Substitutions in a minibinder designed against a Bacillota phage protein

Target, a phage protein from Bacillota: MLAHLSSNFIISEQEKGYKVMEEKNKQTIANKKWQEKNREHARYLSNRSTGRNFIKKHATLDDIEELESLIEIRKKELENL

Starting binder: SREEFQLLYEPGKYLLLLVDARELTPATYREFSALARGLIAPGDEPAQRIFNIAAEIAQRYLRNGEKPIPAEEIDAAIDEVQRIYDEAMN

Computed backbone of the complex, before any changes:
Amino acid sequence: MLAHLSSNFIISEQEKGYKVMEEKNKQTIANKKWQEKNREHARYLSNRSTGRNFIKKHATLDDIEELESLIEIRKKELENL
Amino acid sequence: SREEFQLLYEPGKYLLLLVDARELTPATYREFSALARGLIAPGDEPAQRIFNIAAEIAQRYLRNGEKPIPAEEIDAAIDEVQRIYDEAMN
């Protein structure tokens, strides 16, 4: 028993280290895959949020007038679908 | 690490956007939470703060029968997540 402990212990510690590294790699890969799956919808929501914040916090009266014209044009386009 | 921090920033922001759109589901939150647990290193305070901001709002939305979170609160949370990210990257 004692003669085998140091050898088996070293092998077991190396196996634990490899498994921990493999699990971290799987989690990183899973995160990237999750983000890729959601990329298009995330972009849509992010663009909408940015647009709303621009209107609420930064837009000048001139910007608002331009945006009102663009909104009307887009609304007519969507109504013709 | 920086890569791990960057990987948490986008999902955290997306979770907040899903809440704002009233599209967040418990399944999507569980996916986020599981990924975050594997990515946040001990002592990585900026990553932990981003997770806490997104998780608190997401959990509140889900527990309250998907009652809308005020837009001003979500905007403030997104701004804070962005600020934490910008500070950590500089």

Nothing here comes from an assay; every structure and every effect on binding is a model's prediction.

Round 1. Of the two, the starting binder and its Pro11→Ile, Ala27→Glu variant, the variant is predicted to bind far better. Pro11, in the binder's first helix, lies against target Trp34 and Gln35, while Ile11 touches only Trp34. Binder Leu7 settles against both, giving up target Lys32 and a backbone hydrogen bond to Gln35. Position 27 stays clear of the target. Replacing proline restores a backbone NH and may steady the helix, though the substitutions are not separated here. Both carry forward into the new parent sequence.

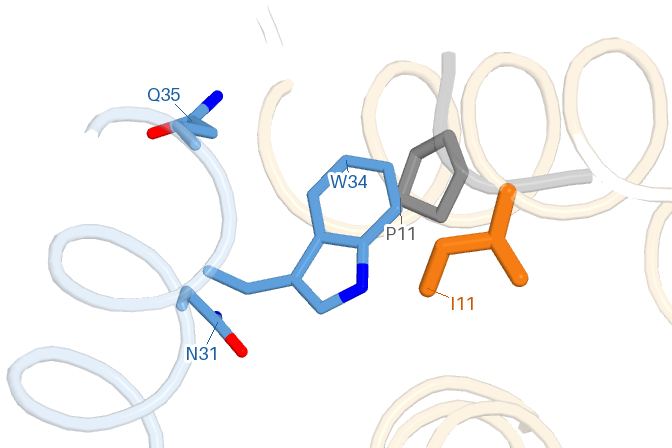
Pro11→Ile near target Asn31, Trp34 and Gln35, with the old side chain gray, the new one orange and target residues blue. These views use one predicted model apiece and draw its polar contacts as dashes; the discussion ignores those that don't recur across predictions.

Round 2. What is modeled here is Phe5→Leu with Pro42→Asp, and the pair appears to impair binding. Neither position, one in the first helix and one in a loop, holds a lasting contact with the target before or after, so the contacts do not explain the result. The parent sequence stays.

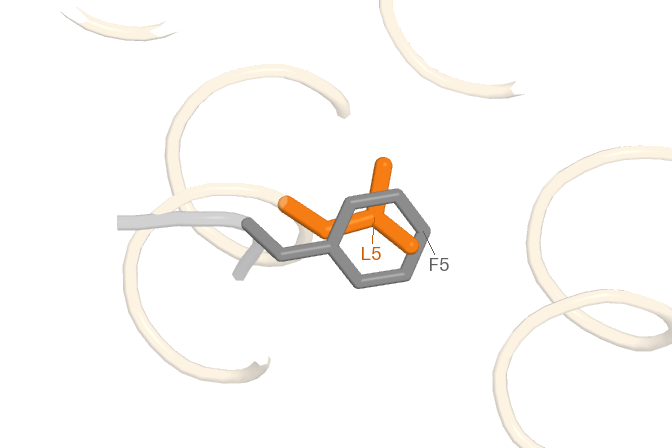
Phe5→Leu, with no target residue near enough to draw.

Round 3. Together, Glu10→Asp, Arg30→Glu, Asn52→Asp and Ala71→Gln appear inconsequential for predicted binding. Glu10, in the first helix, forms a salt bridge with target Arg39; the shorter Asp10 rests against target Trp34 instead. Gln71, in the fourth helix, grazes target Arg52 and Lys56, while positions 30 and 52 of the binder remain out of contact. The Arg39 bridge seems dispensable in this combination, and the parent sequence is kept.

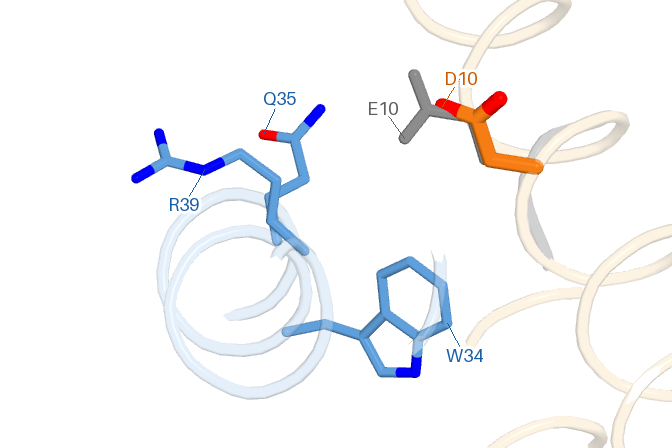
Glu10→Asp beside target Trp34, Gln35 and Arg39.

Round 4. Between the parent sequence and the Glu10→Asp, Phe32→Gly variant, neither is predicted to be the better binder. Asp10 again gives up the bridge to target Arg39. In the second helix, Phe32 lies against target Trp34 and Asn38, whereas glycine only brushes Trp34. Losing a whole aromatic ring without a net penalty suggests that this contact is peripheral. Neither substitution is retained.

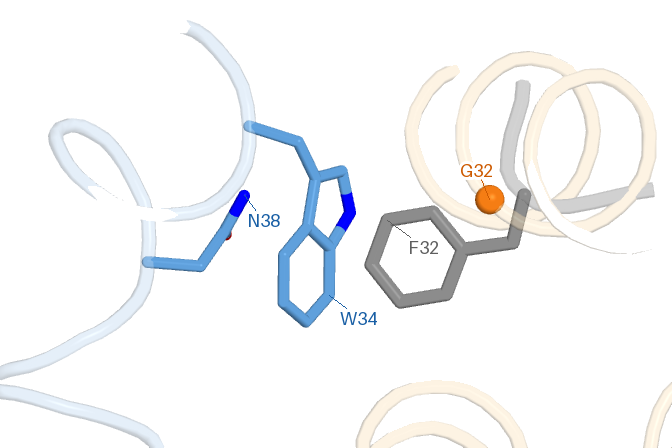
Phe32→Gly near target Trp34 and Asn38.

Round 5. The model now takes Leu7→Gln, Asp20→Glu, Leu35→Met and Leu39→Val, and the set appears to weaken binding. Leu7 sits against target Asn31, Trp34 and Gln35, but the polar Gln7 loses Trp34 and only skims its other neighbors. In the second helix, Met35 trades target Ala30 for Asn31, and Val39 leaves target Gln27. Glu20 swaps a salt bridge with target Arg52 for a hydrogen bond to Ser49. Poorer nonpolar cover around Trp34 is a plausible cause, but no single substitution can be blamed. The parent sequence stands.

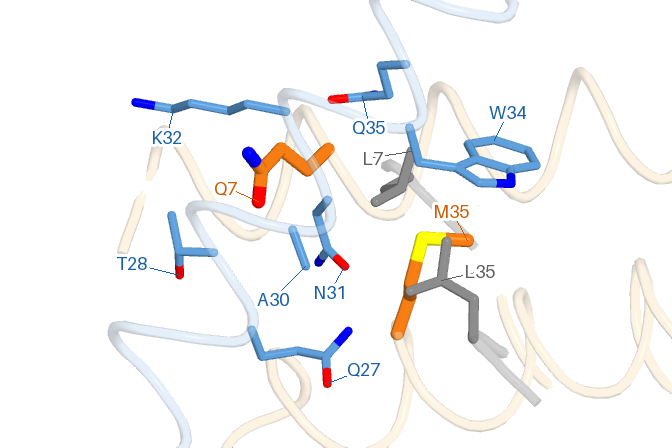
Leu35→Met and Leu7→Gln near target Ala30, Asn31, Trp34 and Gln35.

Round 6. Glu10→Leu with Leu35→Met appears strongly detrimental to predicted binding. Leu10 cannot pair with target Arg39 and makes only glancing contact with Trp34. Met35 keeps leucine's contacts with target Ala30 and Trp34 and adds Asn31. Since Asp10 also loses the bridge without apparent harm, that loss alone is an unlikely explanation. Flexible methionine may fit less well than leucine, or position 10 may prefer an acid, but the contacts do not account for so large a drop. Both are discarded.

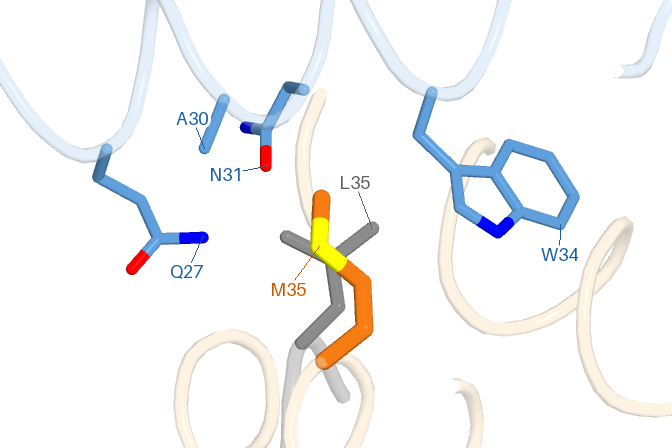
Leu35→Met beside target Gln27, Ala30, Asn31 and Trp34.

Round 7. Of the parent sequence and the variant carrying Asp20→Glu, Thr28→Asp, Tyr29→Leu and Ala41→Ser, the variant is the better predicted binder. Asp20, late in the first helix, reaches only target Arg52. One methylene longer, Glu20 keeps that salt bridge while also lying against target Ser49 and hydrogen bonding to it. The other three positions make no persistent target contact. Glu20 is the most visible change, but it also appears in the unfavorable round 5 variant, and the others could act through the binder's fold. All four enter the parent sequence.

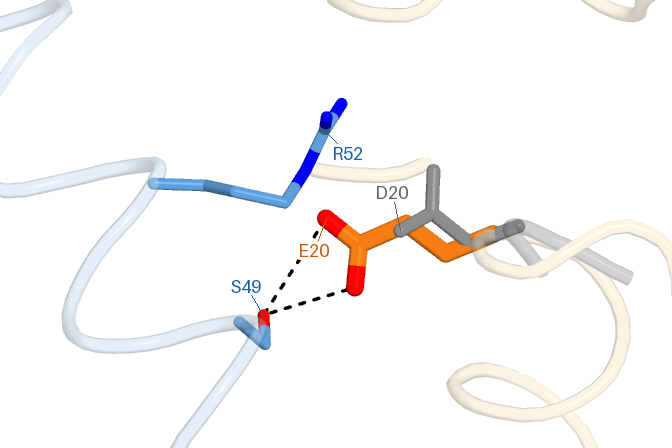
Asp20→Glu next to target Ser49 and Arg52.

Round 8. Modeled in this case are Leu18→Arg, Glu31→Phe, Leu35→Arg and Gly38→Met, which appear to impair binding severely. Phe31, in the second helix, gains contact with target Trp34 but forfeits the salt bridge from Glu31 to target Lys37. Arg35 abandons target Ala30 and Trp34, hydrogen bonding to Gln27 and Asn31. Arg18 still meets target Leu45, and Met38 leans on target Gln27. Removing an acid and adding two arginines probably suits this lysine- and arginine-rich target poorly, as does putting charge on its nonpolar patches. The parent sequence is unchanged.

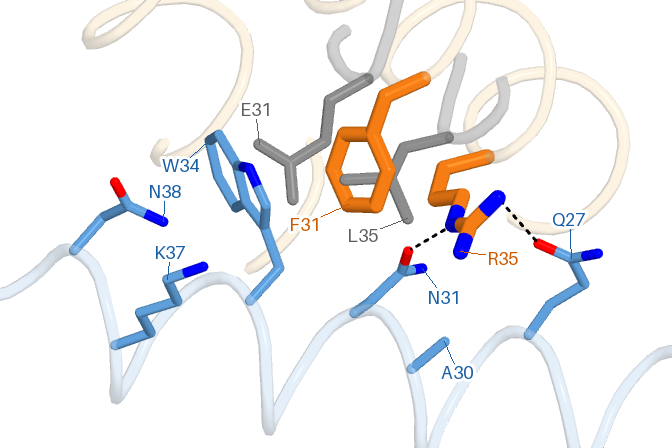
Leu35→Arg and Glu31→Phe near target Gln27, Asn31, Trp34 and Lys37.

Round 9. Leu18→Met with Glu31→Lys appears highly detrimental to modeled binding. In the first helix, Met18 has a looser hold on target Leu45 than leucine does. Lys31 loses the salt bridge to target Lys37 and finds no lasting partner. The charge reversal is the likelier culprit, since it replaces an attraction with a possible repulsion, although this round alone cannot separate the two. Neither carries forward.

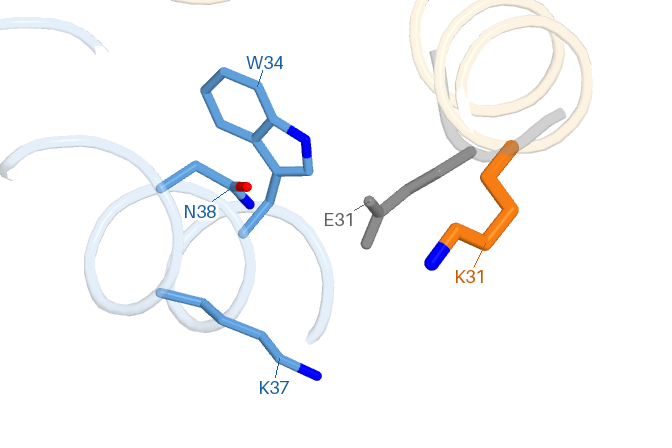
Glu31→Lys near target Trp34, Lys37 and Asn38.

Round 10. Set against the Ile11→Pro, Leu29→Tyr variant, the parent sequence is predicted to be much the better binder. Pro11 still touches target Trp34, and position 29 remains away from the target. The losses lie elsewhere: binder Leu7 leaves target Trp34 and Gln35, and binder Leu35 loses its backbone hydrogen bond to target Gln27. This partly mirrors round 1, where Ile11 helps form a favorable variant with Tyr29 present, suggesting that isoleucine positions the first helix better than proline. The parent sequence is retained.

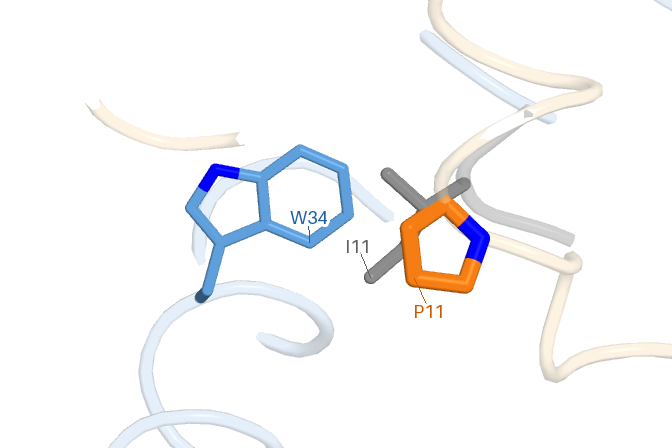
Ile11→Pro beside target Trp34.

Round 11. Next come Glu23→Ile and Gly38→Val, which appear in the model to impair binding greatly. Glu23, in the loop after the first helix, hydrogen bonds to target His41; isoleucine's side chain cannot, and only grazes it. Val38 makes fuller contact with target Gln27 than glycine, including a backbone hydrogen bond, but binder Leu35 loses its own bond to Gln27 and binder Leu7 leaves target Gln35. Either the missing polar partner or added bulk at position 38 could be responsible. Both are dropped.

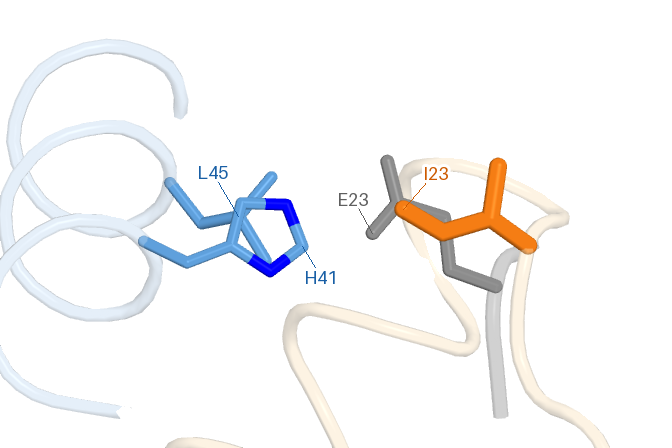
Glu23→Ile near target His41 and Leu45.

Round 12. Tyr14→His with Gly38→Asn appears detrimental to predicted binding. From the middle of the first helix, Tyr14 spans target Trp34, Asn38, His41, Ala42 and Leu45. The smaller, more polar histidine loses Asn38 and Leu45, so it probably fills this site less well. Binder Asn38 gains a hydrogen bond to target Gln27, yet this is another unfavorable variant with glycine replaced, and that substitution may share the blame. The parent sequence stays.

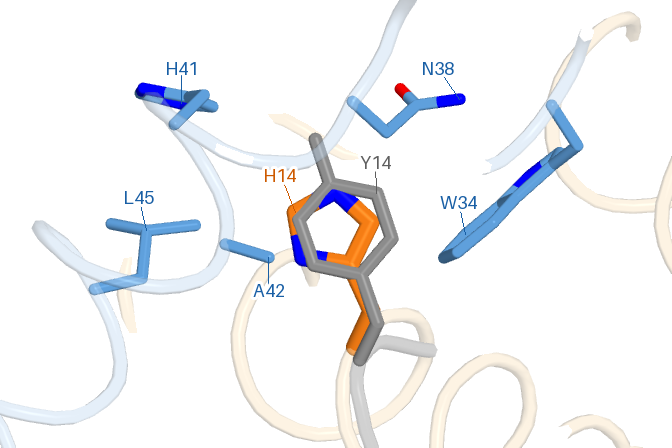
Tyr14→His among target Trp34, Asn38, His41, Ala42 and Leu45.

Round 13. Comparing the parent sequence with the Tyr14→Phe, Glu20→Gln variant, the prediction favors neither. Phe14 preserves all of tyrosine's packing, from target Trp34 to Leu45, which suggests that the ring matters more than its hydroxyl. Gln20 keeps the hydrogen bond to target Ser49 but, being uncharged, loses the salt bridge to Arg52. Binder Ala21, Phe32 and Leu35 pick up contacts that may compensate. The parent sequence is kept.

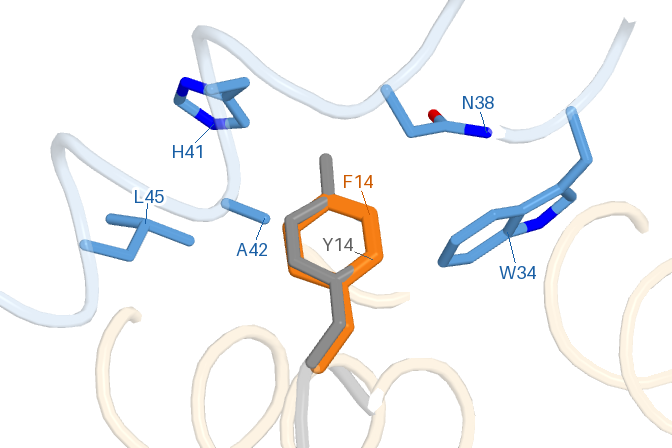
Tyr14→Phe among target Trp34, Asn38, His41, Ala42 and Leu45.

Round 14. What is modeled this time is Glu20→Asp, Leu29→Phe, Arg30→Glu and Leu39→Asn, and binding appears unaffected. Asp20 holds target Arg52 but lets go of Ser49, which cautions against crediting round 7 to Glu20 alone. Asn39 turns a faint contact with target Asn31 into a hydrogen bond, and positions 29 and 30 stay off the interface. Binder Glu31 loses its bridge to target Lys37, so its negative charge may matter more than that exact pairing. None of the four is adopted.

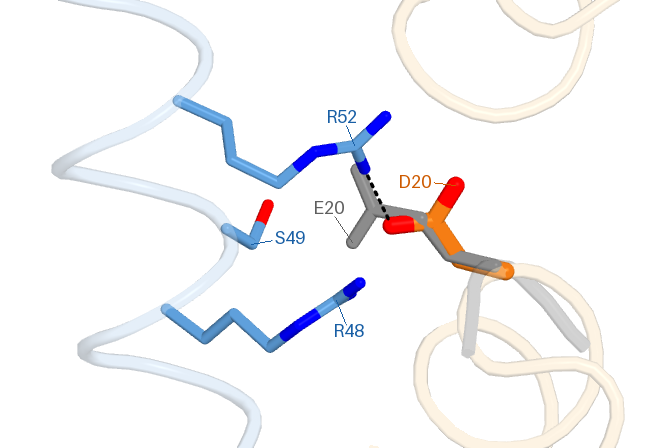
Glu20→Asp near target Arg48, Ser49 and Arg52.

Round 15. Leu7→Lys with Glu23→Gln appears very damaging to predicted binding. Lys7 loses target Trp34 and only skims Asn31 and Gln35, much as Gln7 does in round 5. Gln23 preserves the hydrogen bond to target His41. The contacts therefore point toward losing leucine, though both substitutions also make the binder more positive against a basic target. The parent sequence stands.

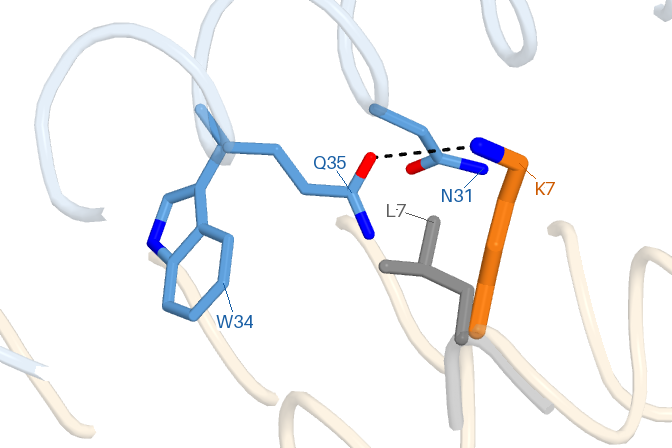
Leu7→Lys near target Asn31, Trp34 and Gln35.

Round 16. Of the parent sequence and the Leu18→Met, Asp75→Asn variant, neither comes out as the better predicted binder. Met18 again loosens contact with target Leu45, and its tolerance here points to Glu31→Lys as the main problem in round 9. Asp75, in the fourth helix, bridges target Lys56 and Lys57, whereas Asn75 only brushes Ser49, Asn53 and Lys57. Binder Glu20 also loses target Arg52. These bridges may add little because they are exposed to water. The parent sequence is unchanged.

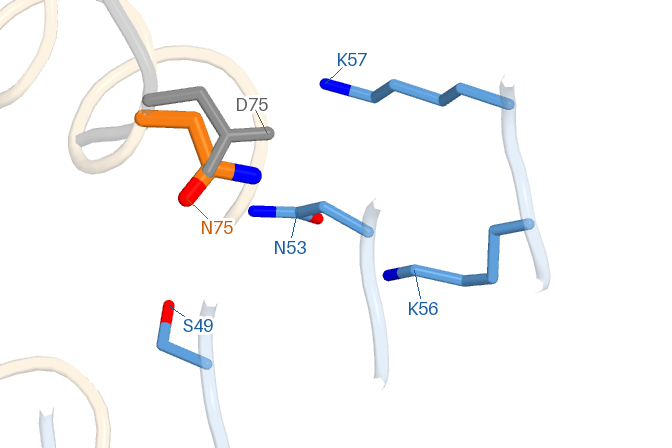
Asp75→Asn near target Ser49, Asn53, Lys56 and Lys57.

Round 17. The model takes Ile11→Asn, Glu20→Asp, Phe51→Val and Glu56→Arg, and they appear to impair binding drastically. The variant cannot be placed reliably on the target, so its contacts are unknown. In the parent sequence, Ile11 meets target Trp34, Glu20 meets Ser49 and Arg52, and binder Phe51 and Glu56 lie in the third helix, off the interface. Asp20 is tolerated in round 14, so suspicion falls on a polar residue at 11, a disturbed fold or added positive charge. The variant is set aside.

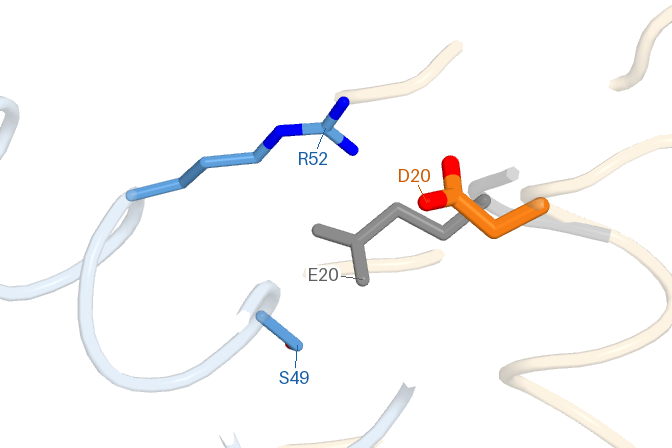
Glu20→Asp with target Ser49 and Arg52.

The best design overall comes from round 7. It carries Pro11→Ile, Asp20→Glu, Ala27→Glu, Thr28→Asp, Tyr29→Leu and Ala41→Ser, has a confidently modeled interface, and is predicted to bind far better than the starting binder.

Final binder: SREEFQLLYEIGKYLLLLVEARELTPEDLREFSALARGLISPGDEPAQRIFNIAAEIAQRYLRNGEKPIPAEEIDAAIDEVQRIYDEAMN

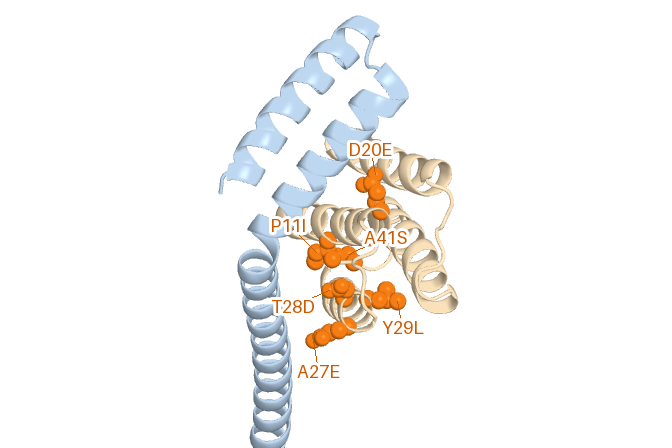
The whole final complex, with the target pale blue, the binder pale orange and side chains that differ from the start as orange spheres.

For this target, the predictions favor nonpolar cover along one helical face, centered on target Trp34 and extending to Leu45. Binder Leu7, Ile11 and Leu35 surround Trp34. Position 14 bridges the two patches and suits tyrosine or phenylalanine, while binder Leu17 and Leu18 cover Leu45, with methionine tolerated at 18. Around this core, the predictions favor acids: Glu31 near target Lys37 and Glu23 at target His41. Binder positions 20 and 75 also meet basic residues, but accept neutral amides.

Because substitutions always come in groups, the cautions are inferences. The predictions disfavor variants with proline or asparagine at binder position 11, glutamine or lysine at 7, leucine at 10, histidine at 14, methionine or arginine at 35, a replacement for Glu23 or Gly38, or added positive charge, especially at 31.